Designing a nanobody against a probable Fe(2+)-trafficking protein

A tryptophan on a helix, close to a proline-rich loop, is the landmark of this site on the probable Fe(2+)-trafficking protein of a SAR86 cluster bacterium. Every structure and binding outcome here comes from computation, not from measurement.

Target sequence: MQIILCKKYQEELPSLDAPPLPGEKGMHIFKNYSKKAWEAWIDLQTMLINENHLDLSDKSNRKWLNKQMGFFLDNKDYQRPSGYIPE

Starting nanobody: QVQLQESGGGSVQPGGSLTLSCAASGYTIKYMAVGWFRQAPGKENEGVAAISPLGGITTYADSVKGRFTISRDNAKDTVYLRMNSLKPEDTAIYYCASAQLLVGFKGGPDYWGQGTQVTVSS

Residues are numbered sequentially along each chain, without an antibody numbering scheme. Substitutions are always in the binder, and each trial is compared with the running best, initially the starting nanobody.

1. Is the predicted binding of G26D+Y111R stronger or weaker? Much weaker. In the starting binder, Gly26 of CDR1 grazes target Pro19, and Tyr111 of CDR3 rests against target Pro22. The variant cannot be placed reliably, so its contacts are unknown. Aromatic rings stack well on proline, and losing that pairing may contribute, as may either new charge.

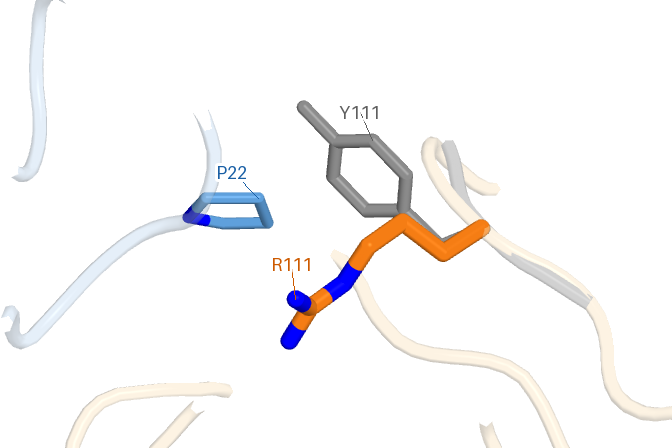
Y111R near target Pro22, with the variant laid onto the earlier pose, the old side chain gray, the new one orange and the target blue. These views use one predicted model apiece and draw its polar contacts as dashes; the text follows the consensus of the predictions, so the two can differ.

2. Might Y27M+L101I be expected to bind more poorly? Yes, far more poorly. Binder Tyr27 in CDR1 lies against target Pro19, Leu21 and Pro22, while Leu101 in CDR3 meets the target's helical Gln45, Arg62 and Leu65. No dependable pose emerges. Both replacements are hydrophobic, which suggests that shape matters in at least one of these places.

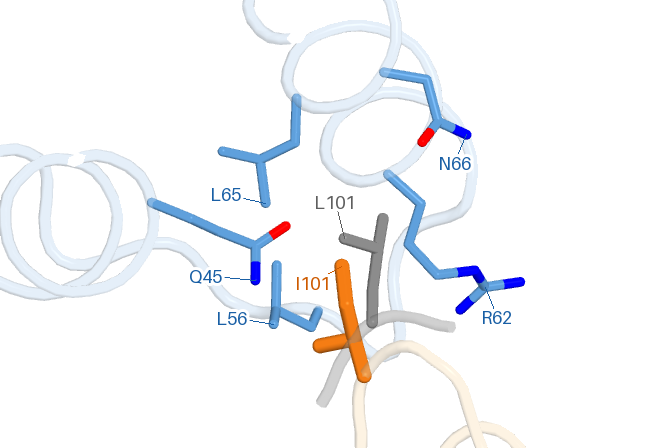
L101I with target Gln45, Leu56, Arg62, Leu65 and Asn66.

3. Claim: Y27F+Y111H is a better predicted binder than the running best. Agree or disagree? Disagree; it is predicted to be worse. Both binder tyrosines contact target Pro22, and the variant's placement is uncertain. Keeping a ring at each position is apparently not enough, though the cost could come from either the missing hydroxyl at 27 or the smaller ring at 111.

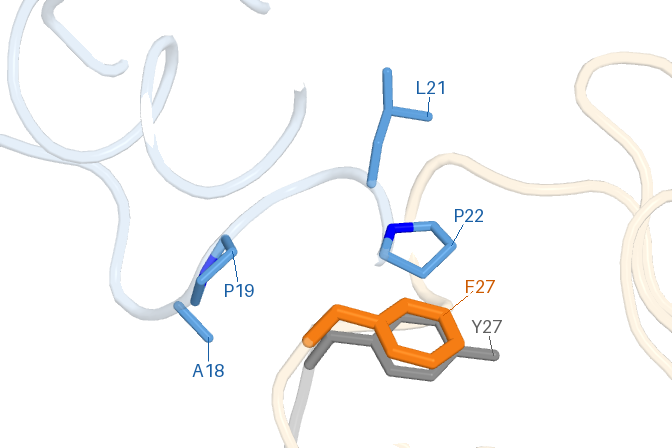
Y27F with target Ala18, Pro19, Leu21 and Pro22.

4. True or false: Y31L+I57W would favor binding in the model. False; it would strongly disfavor it. Binder Tyr31 in CDR1 nestles among target Leu16, Pro20, Trp38, Glu39 and Ile42, and hydrogen-bonds to Glu39. Ile57 in CDR2 only skims target Thr46 and Asn50. The variant has no trustworthy pose. Leucine cannot supply that hydrogen bond, but the bulky tryptophan may also be responsible.

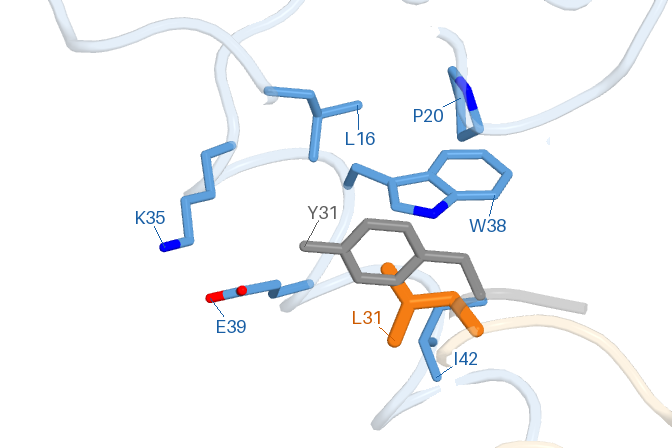
Y31L with target Leu16, Pro20, Trp38, Glu39 and Ile42.

5. Could L101F+G108F give a tighter predicted hold on the target? Yes, and it becomes the running best. Binder Phe101 keeps the leucine's contacts with target Gln45, Arg62 and Leu65, and also reaches Leu56 and Asn66. Further along CDR3, Phe108 meets target Arg62, where glycine had no steady partner. The rings plausibly cover more of the target's leucines and arginine side chain, though their contributions cannot be separated.

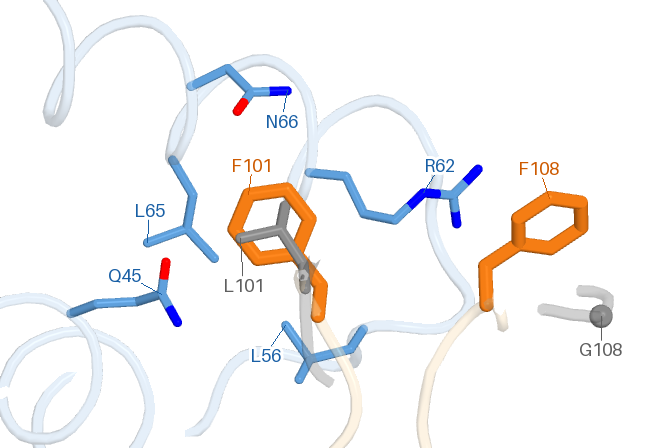
L101F+G108F with target Gln45, Leu56, Arg62, Leu65 and Asn66.

6. Pick the word for the modelled binding of L102F+V103G: stronger or weaker? Stronger, so both substitutions are carried forward. In CDR3, Leu102 brushes target Leu56, and Phe102 brushes Ile49 as well. Gly103 gives up most of the valine's contact with those two residues. Elsewhere, binder Phe101 gains target Ile49 and binder Lys106 gains target Ser57, while Phe108 leaves target Arg62. The local contacts hardly explain the gain; perhaps glycine lets the loop settle differently.

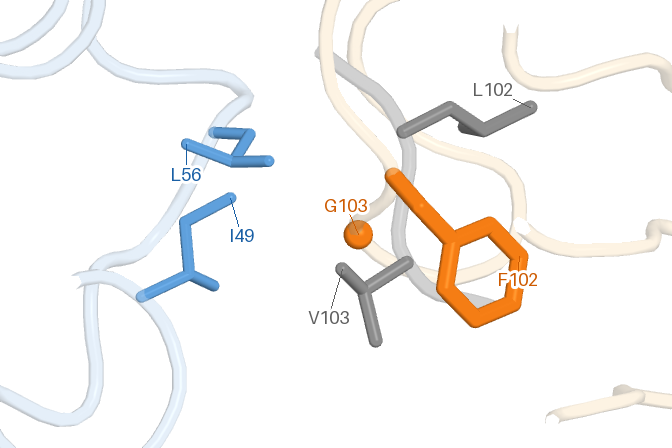
L102F+V103G with target Ile49 and Leu56.

7. Might F101N+G103L be expected to bind more poorly? Yes, poorer binding is expected. Binder Asn101 hydrogen-bonds to target Gln45 and still touches Ile49, but loses the ring's contacts with Leu56, Arg62, Leu65 and Asn66. Leu103 only grazes target Leu56, as glycine did, and binder Lys106 leaves target Ser57. The new hydrogen bond probably cannot repay so much lost packing.

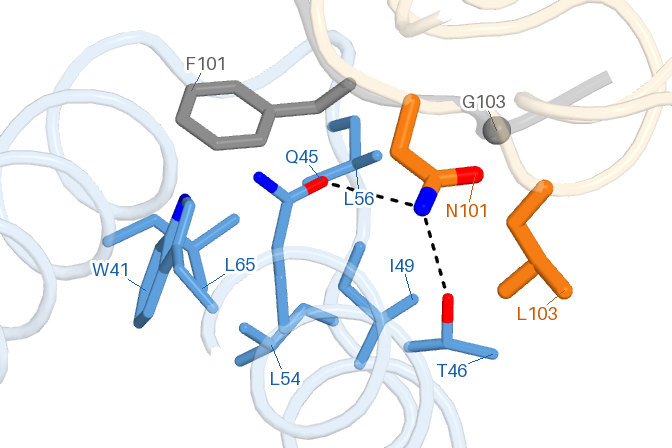
F101N+G103L with target Gln45, Ile49, Leu56 and Leu65.

8. Claim: F101L+Y111S improves on the running best in predicted binding. Agree or disagree? Disagree; it is far worse. Binder Leu101 retains target Gln45, Arg62 and Leu65 but falls short of Ile49, Leu56 and Asn66. Ser111 has no steady contact, where tyrosine leaned on target Pro22. Two separate patches lose an aromatic ring, and either loss could matter.

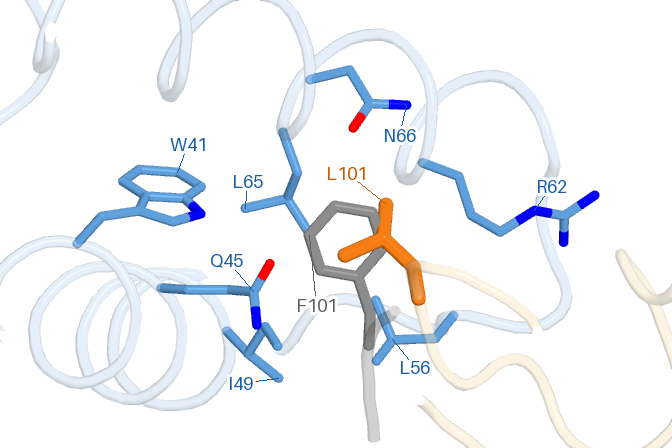
F101L with target Gln45, Ile49, Leu56, Arg62, Leu65 and Asn66.

9. True or false: Y31H+G107T is predicted to favor binding. False; it is predicted to weaken binding greatly. Binder His31 hydrogen-bonds to target Trp38 and touches Ile42, but loses Leu16, Pro20 and the bond to Glu39. In CDR3, Thr107 presses on target Arg62, whereas glycine skimmed Leu56, Ser57 and Arg62. Binder Lys106 also loses target Ser57. Histidine may be too short to fill the tyrosine's place, and threonine may disturb its loop.

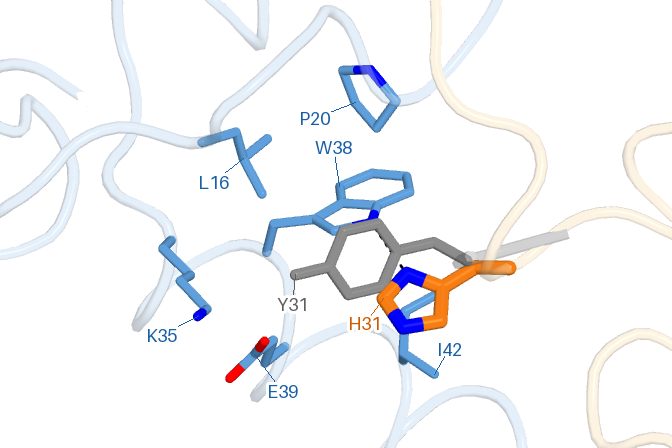
Y31H with target Leu16, Pro20, Trp38, Glu39 and Ile42.

10. Could T28N+F102Y tighten the modelled hold? No, the hold stays similar, and the running best is unchanged. In CDR1, Asn28 trades threonine's packing against target Ala18 for a hydrogen bond to its backbone, and keeps the backbone-to-backbone bond with Pro19. Tyr102 touches target Ile49 and Leu56 as lightly as phenylalanine. A salt bridge appears between binder Lys30 and target Asp17, without evident net benefit.

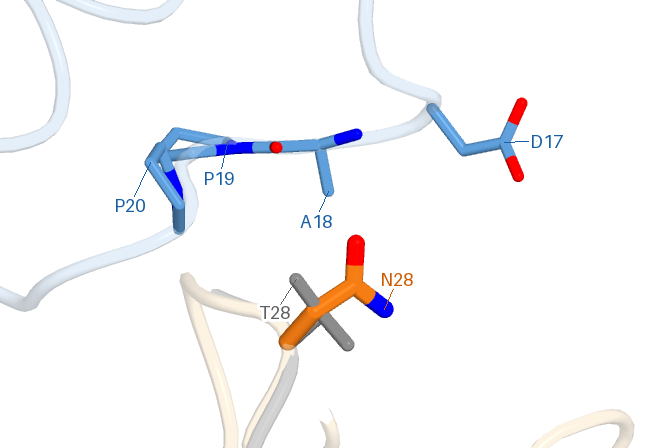
T28N with target Asp17, Ala18, Pro19 and Pro20.

11. Is T28V+G107M expected to bind more strongly or more weakly? Much more weakly. Binder Val28 preserves threonine's contacts with target Ala18 and Pro19, while Met107 grazes only Leu56, no longer Ser57 or Arg62. Binder Tyr27 loses target Pro19 and binder Lys106 loses target Ser57. Yet Phe108 gains target Ser57 and Arg62, and the salt bridge from binder Lys30 to target Asp17 appears again. These mixed changes do not explain so large a drop, though CDR3 may need glycine's flexibility at 107.

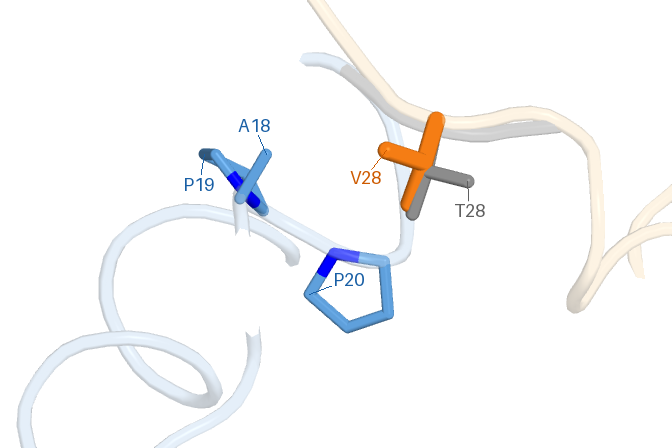
T28V with target Ala18, Pro19 and Pro20.

12. Might F101L+F102L be expected to bind more poorly? Yes, and by a wide margin. Binder Leu101 again lacks the ring's contacts with target Ile49, Leu56 and Asn66. Leu102 still brushes target Leu56 but no longer Ile49. Position 101 gives up more contact and is the likelier cause, although both rings go together.

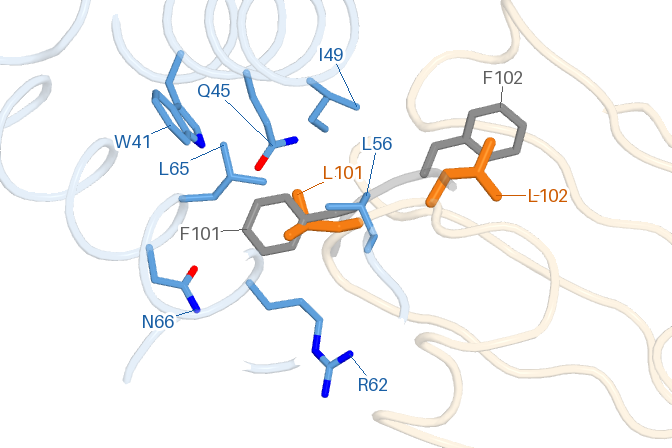
F101L+F102L with target Gln45, Ile49, Leu56, Arg62, Leu65 and Asn66.

13. Claim: K106P+P109F is a better predicted binder than the running best. Agree or disagree? Agree, and it takes over as the running best. Binder Pro106 gives up lysine's contact with target Ser57, and position 109 has no steady target contact before or after. However, binder Phe108 now lies against target Ser57 and Arg62, and binder Gln100 gains a backbone hydrogen bond with target Gln45. Moving the proline may reshape CDR3 so that neighboring residues fit better.

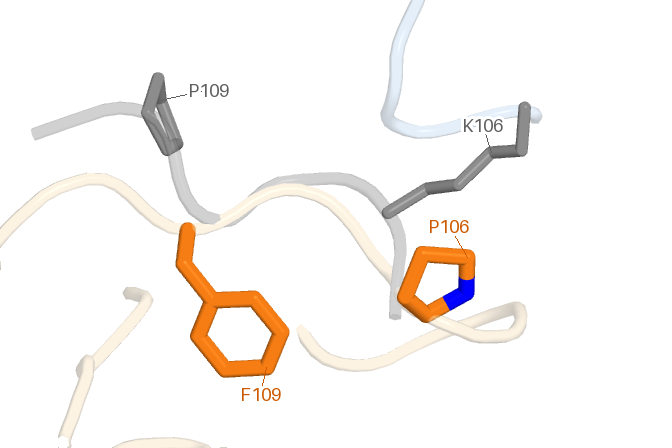
K106P+P109F, with the old binder laid onto the new pose and no target residue close enough to be drawn.

14. True or false: M32W+A33G would favor binding in the model. True, and both substitutions are kept. In CDR1, Trp32 maintains methionine's contacts with target Leu21 and Pro22 and adds a hydrogen bond to the backbone of Pro20. Neither alanine nor glycine at 33 steadily touches the target. Binder Tyr27 loses target Pro19, and Gln100 loses its bond with target Gln45. Tryptophan plausibly suits this loop by offering both a flat face and a hydrogen-bond donor, while glycine may help indirectly.

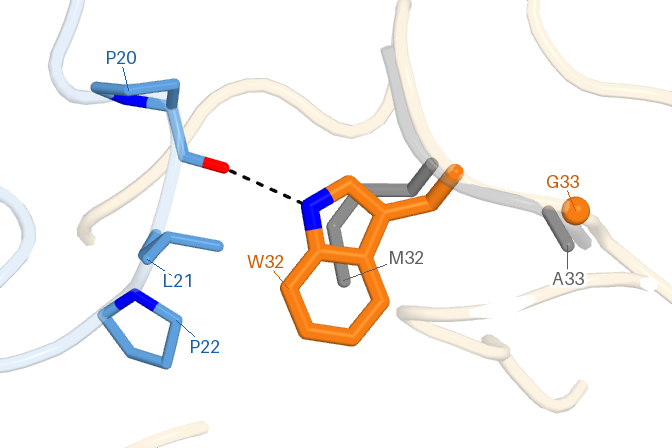
M32W+A33G with target Pro20, Leu21 and Pro22.

15. Could F102W+G103R give a tighter predicted hold? No, it is about the same, so the running best stays. Binder Trp102 skims target Ile49 and Leu56, just as phenylalanine does. Where glycine only grazed those residues, Arg103 lies against target Ile49 and His53 and hydrogen-bonds to the histidine's side chain and backbone. The cost of immobilizing and desolvating an arginine may offset these contacts.

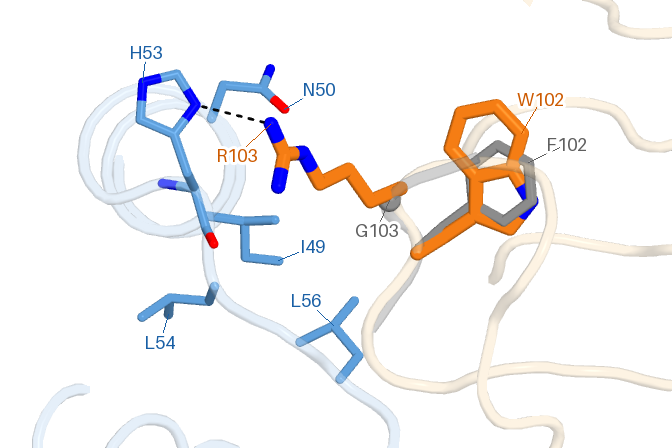
F102W+G103R with target Ile49, His53 and Leu56.

16. Pick the word for the predicted binding of Y27F+Y31N: stronger or weaker? Weaker, by a large margin. In the running best, binder Tyr27 covers target Pro20, Leu21 and Pro22, while Tyr31 meets target Leu16, Trp38 and Ile42 and hydrogen-bonds to Glu39. The variant cannot be positioned reliably. Asparagine probably lacks the reach and surface needed at 31, and the hydroxyl at 27 may also matter.

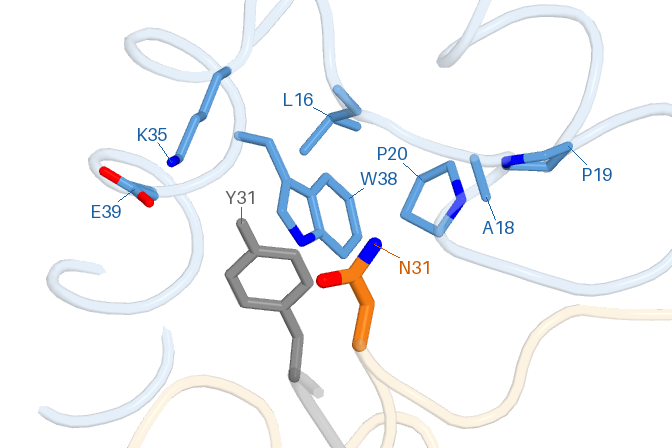
Y31N with target Leu16, Pro20, Trp38 and Glu39.

17. Might F101T+F108G be expected to bind more poorly? Yes, much poorer binding is expected. Binder Phe101 contacts target Gln45, Leu56, Arg62, Leu65 and Asn66, and Phe108 contacts Leu56, Ser57 and Arg62. No credible pose is found for the variant. Removing both rings probably strips away most of CDR3's grip on this patch.

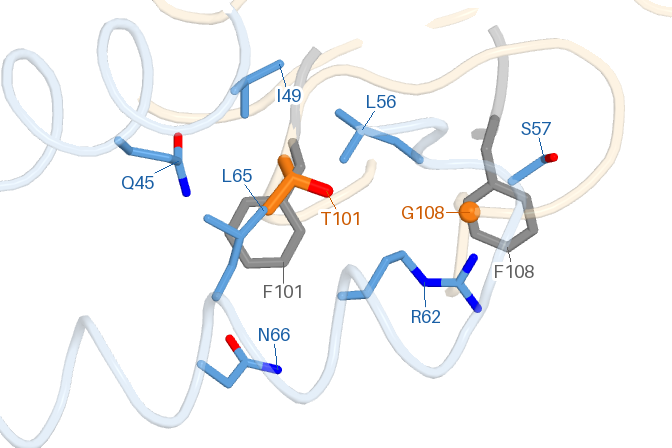
F101T+F108G with target Gln45, Leu56, Ser57, Arg62, Leu65 and Asn66.

The best design overall is the one from trial 14, carrying M32W+A33G+L101F+L102F+V103G+K106P+G108F+P109F. It is predicted to bind far better than the starting nanobody, and its interface is modelled with confidence.

Final nanobody: QVQLQESGGGSVQPGGSLTLSCAASGYTIKYWGVGWFRQAPGKENEGVAAISPLGGITTYADSVKGRFTISRDNAKDTVYLRMNSLKPEDTAIYYCASAQFFGGFPGFFDYWGQGTQVTVSS

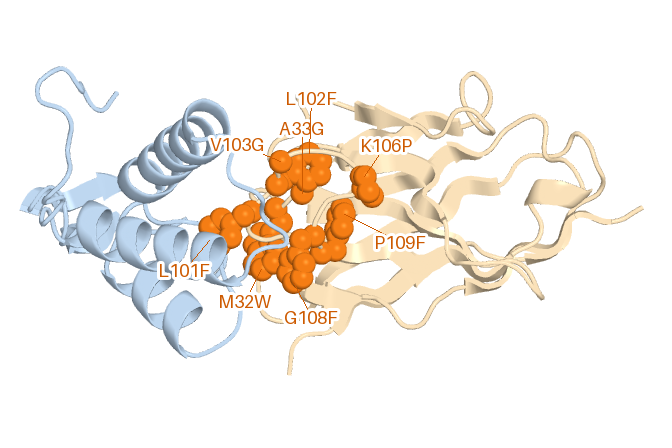
The whole final complex, with the target pale blue, the binder pale orange and the side chains that differ from the start as orange spheres.

What does this target want from a binder? The predictions favor aromatic side chains on neighboring patches, although substitutions always come in pairs here, so each position's role is an inference. The target's proline-rich loop is best met by binder Tyr27, Trp32 and Tyr111, with the backbone of position 28 hydrogen-bonded to target Pro19. Binder Tyr31 supplies a ring beside target Trp38 and Ile42 and a hydroxyl for Glu39. Around target Leu56, Arg62 and Leu65, the predictions favor phenylalanine at binder positions 101 and 108, alongside Gln100, which hydrogen-bonds to target Asn66.

Away from these anchors, the favored design has Gly33, Gly103, Pro106 and Phe109, which may act through loop shape. Binder position 102 appears to accept any of the large aromatic residues, and 103 can accommodate arginine without a net gain. The predictions argue against replacing the tyrosines at 27, 31 and 111, shrinking Phe101, or adding bulk at Gly107, and extra hydrogen bonds or salt bridges do not by themselves guarantee better predicted binding.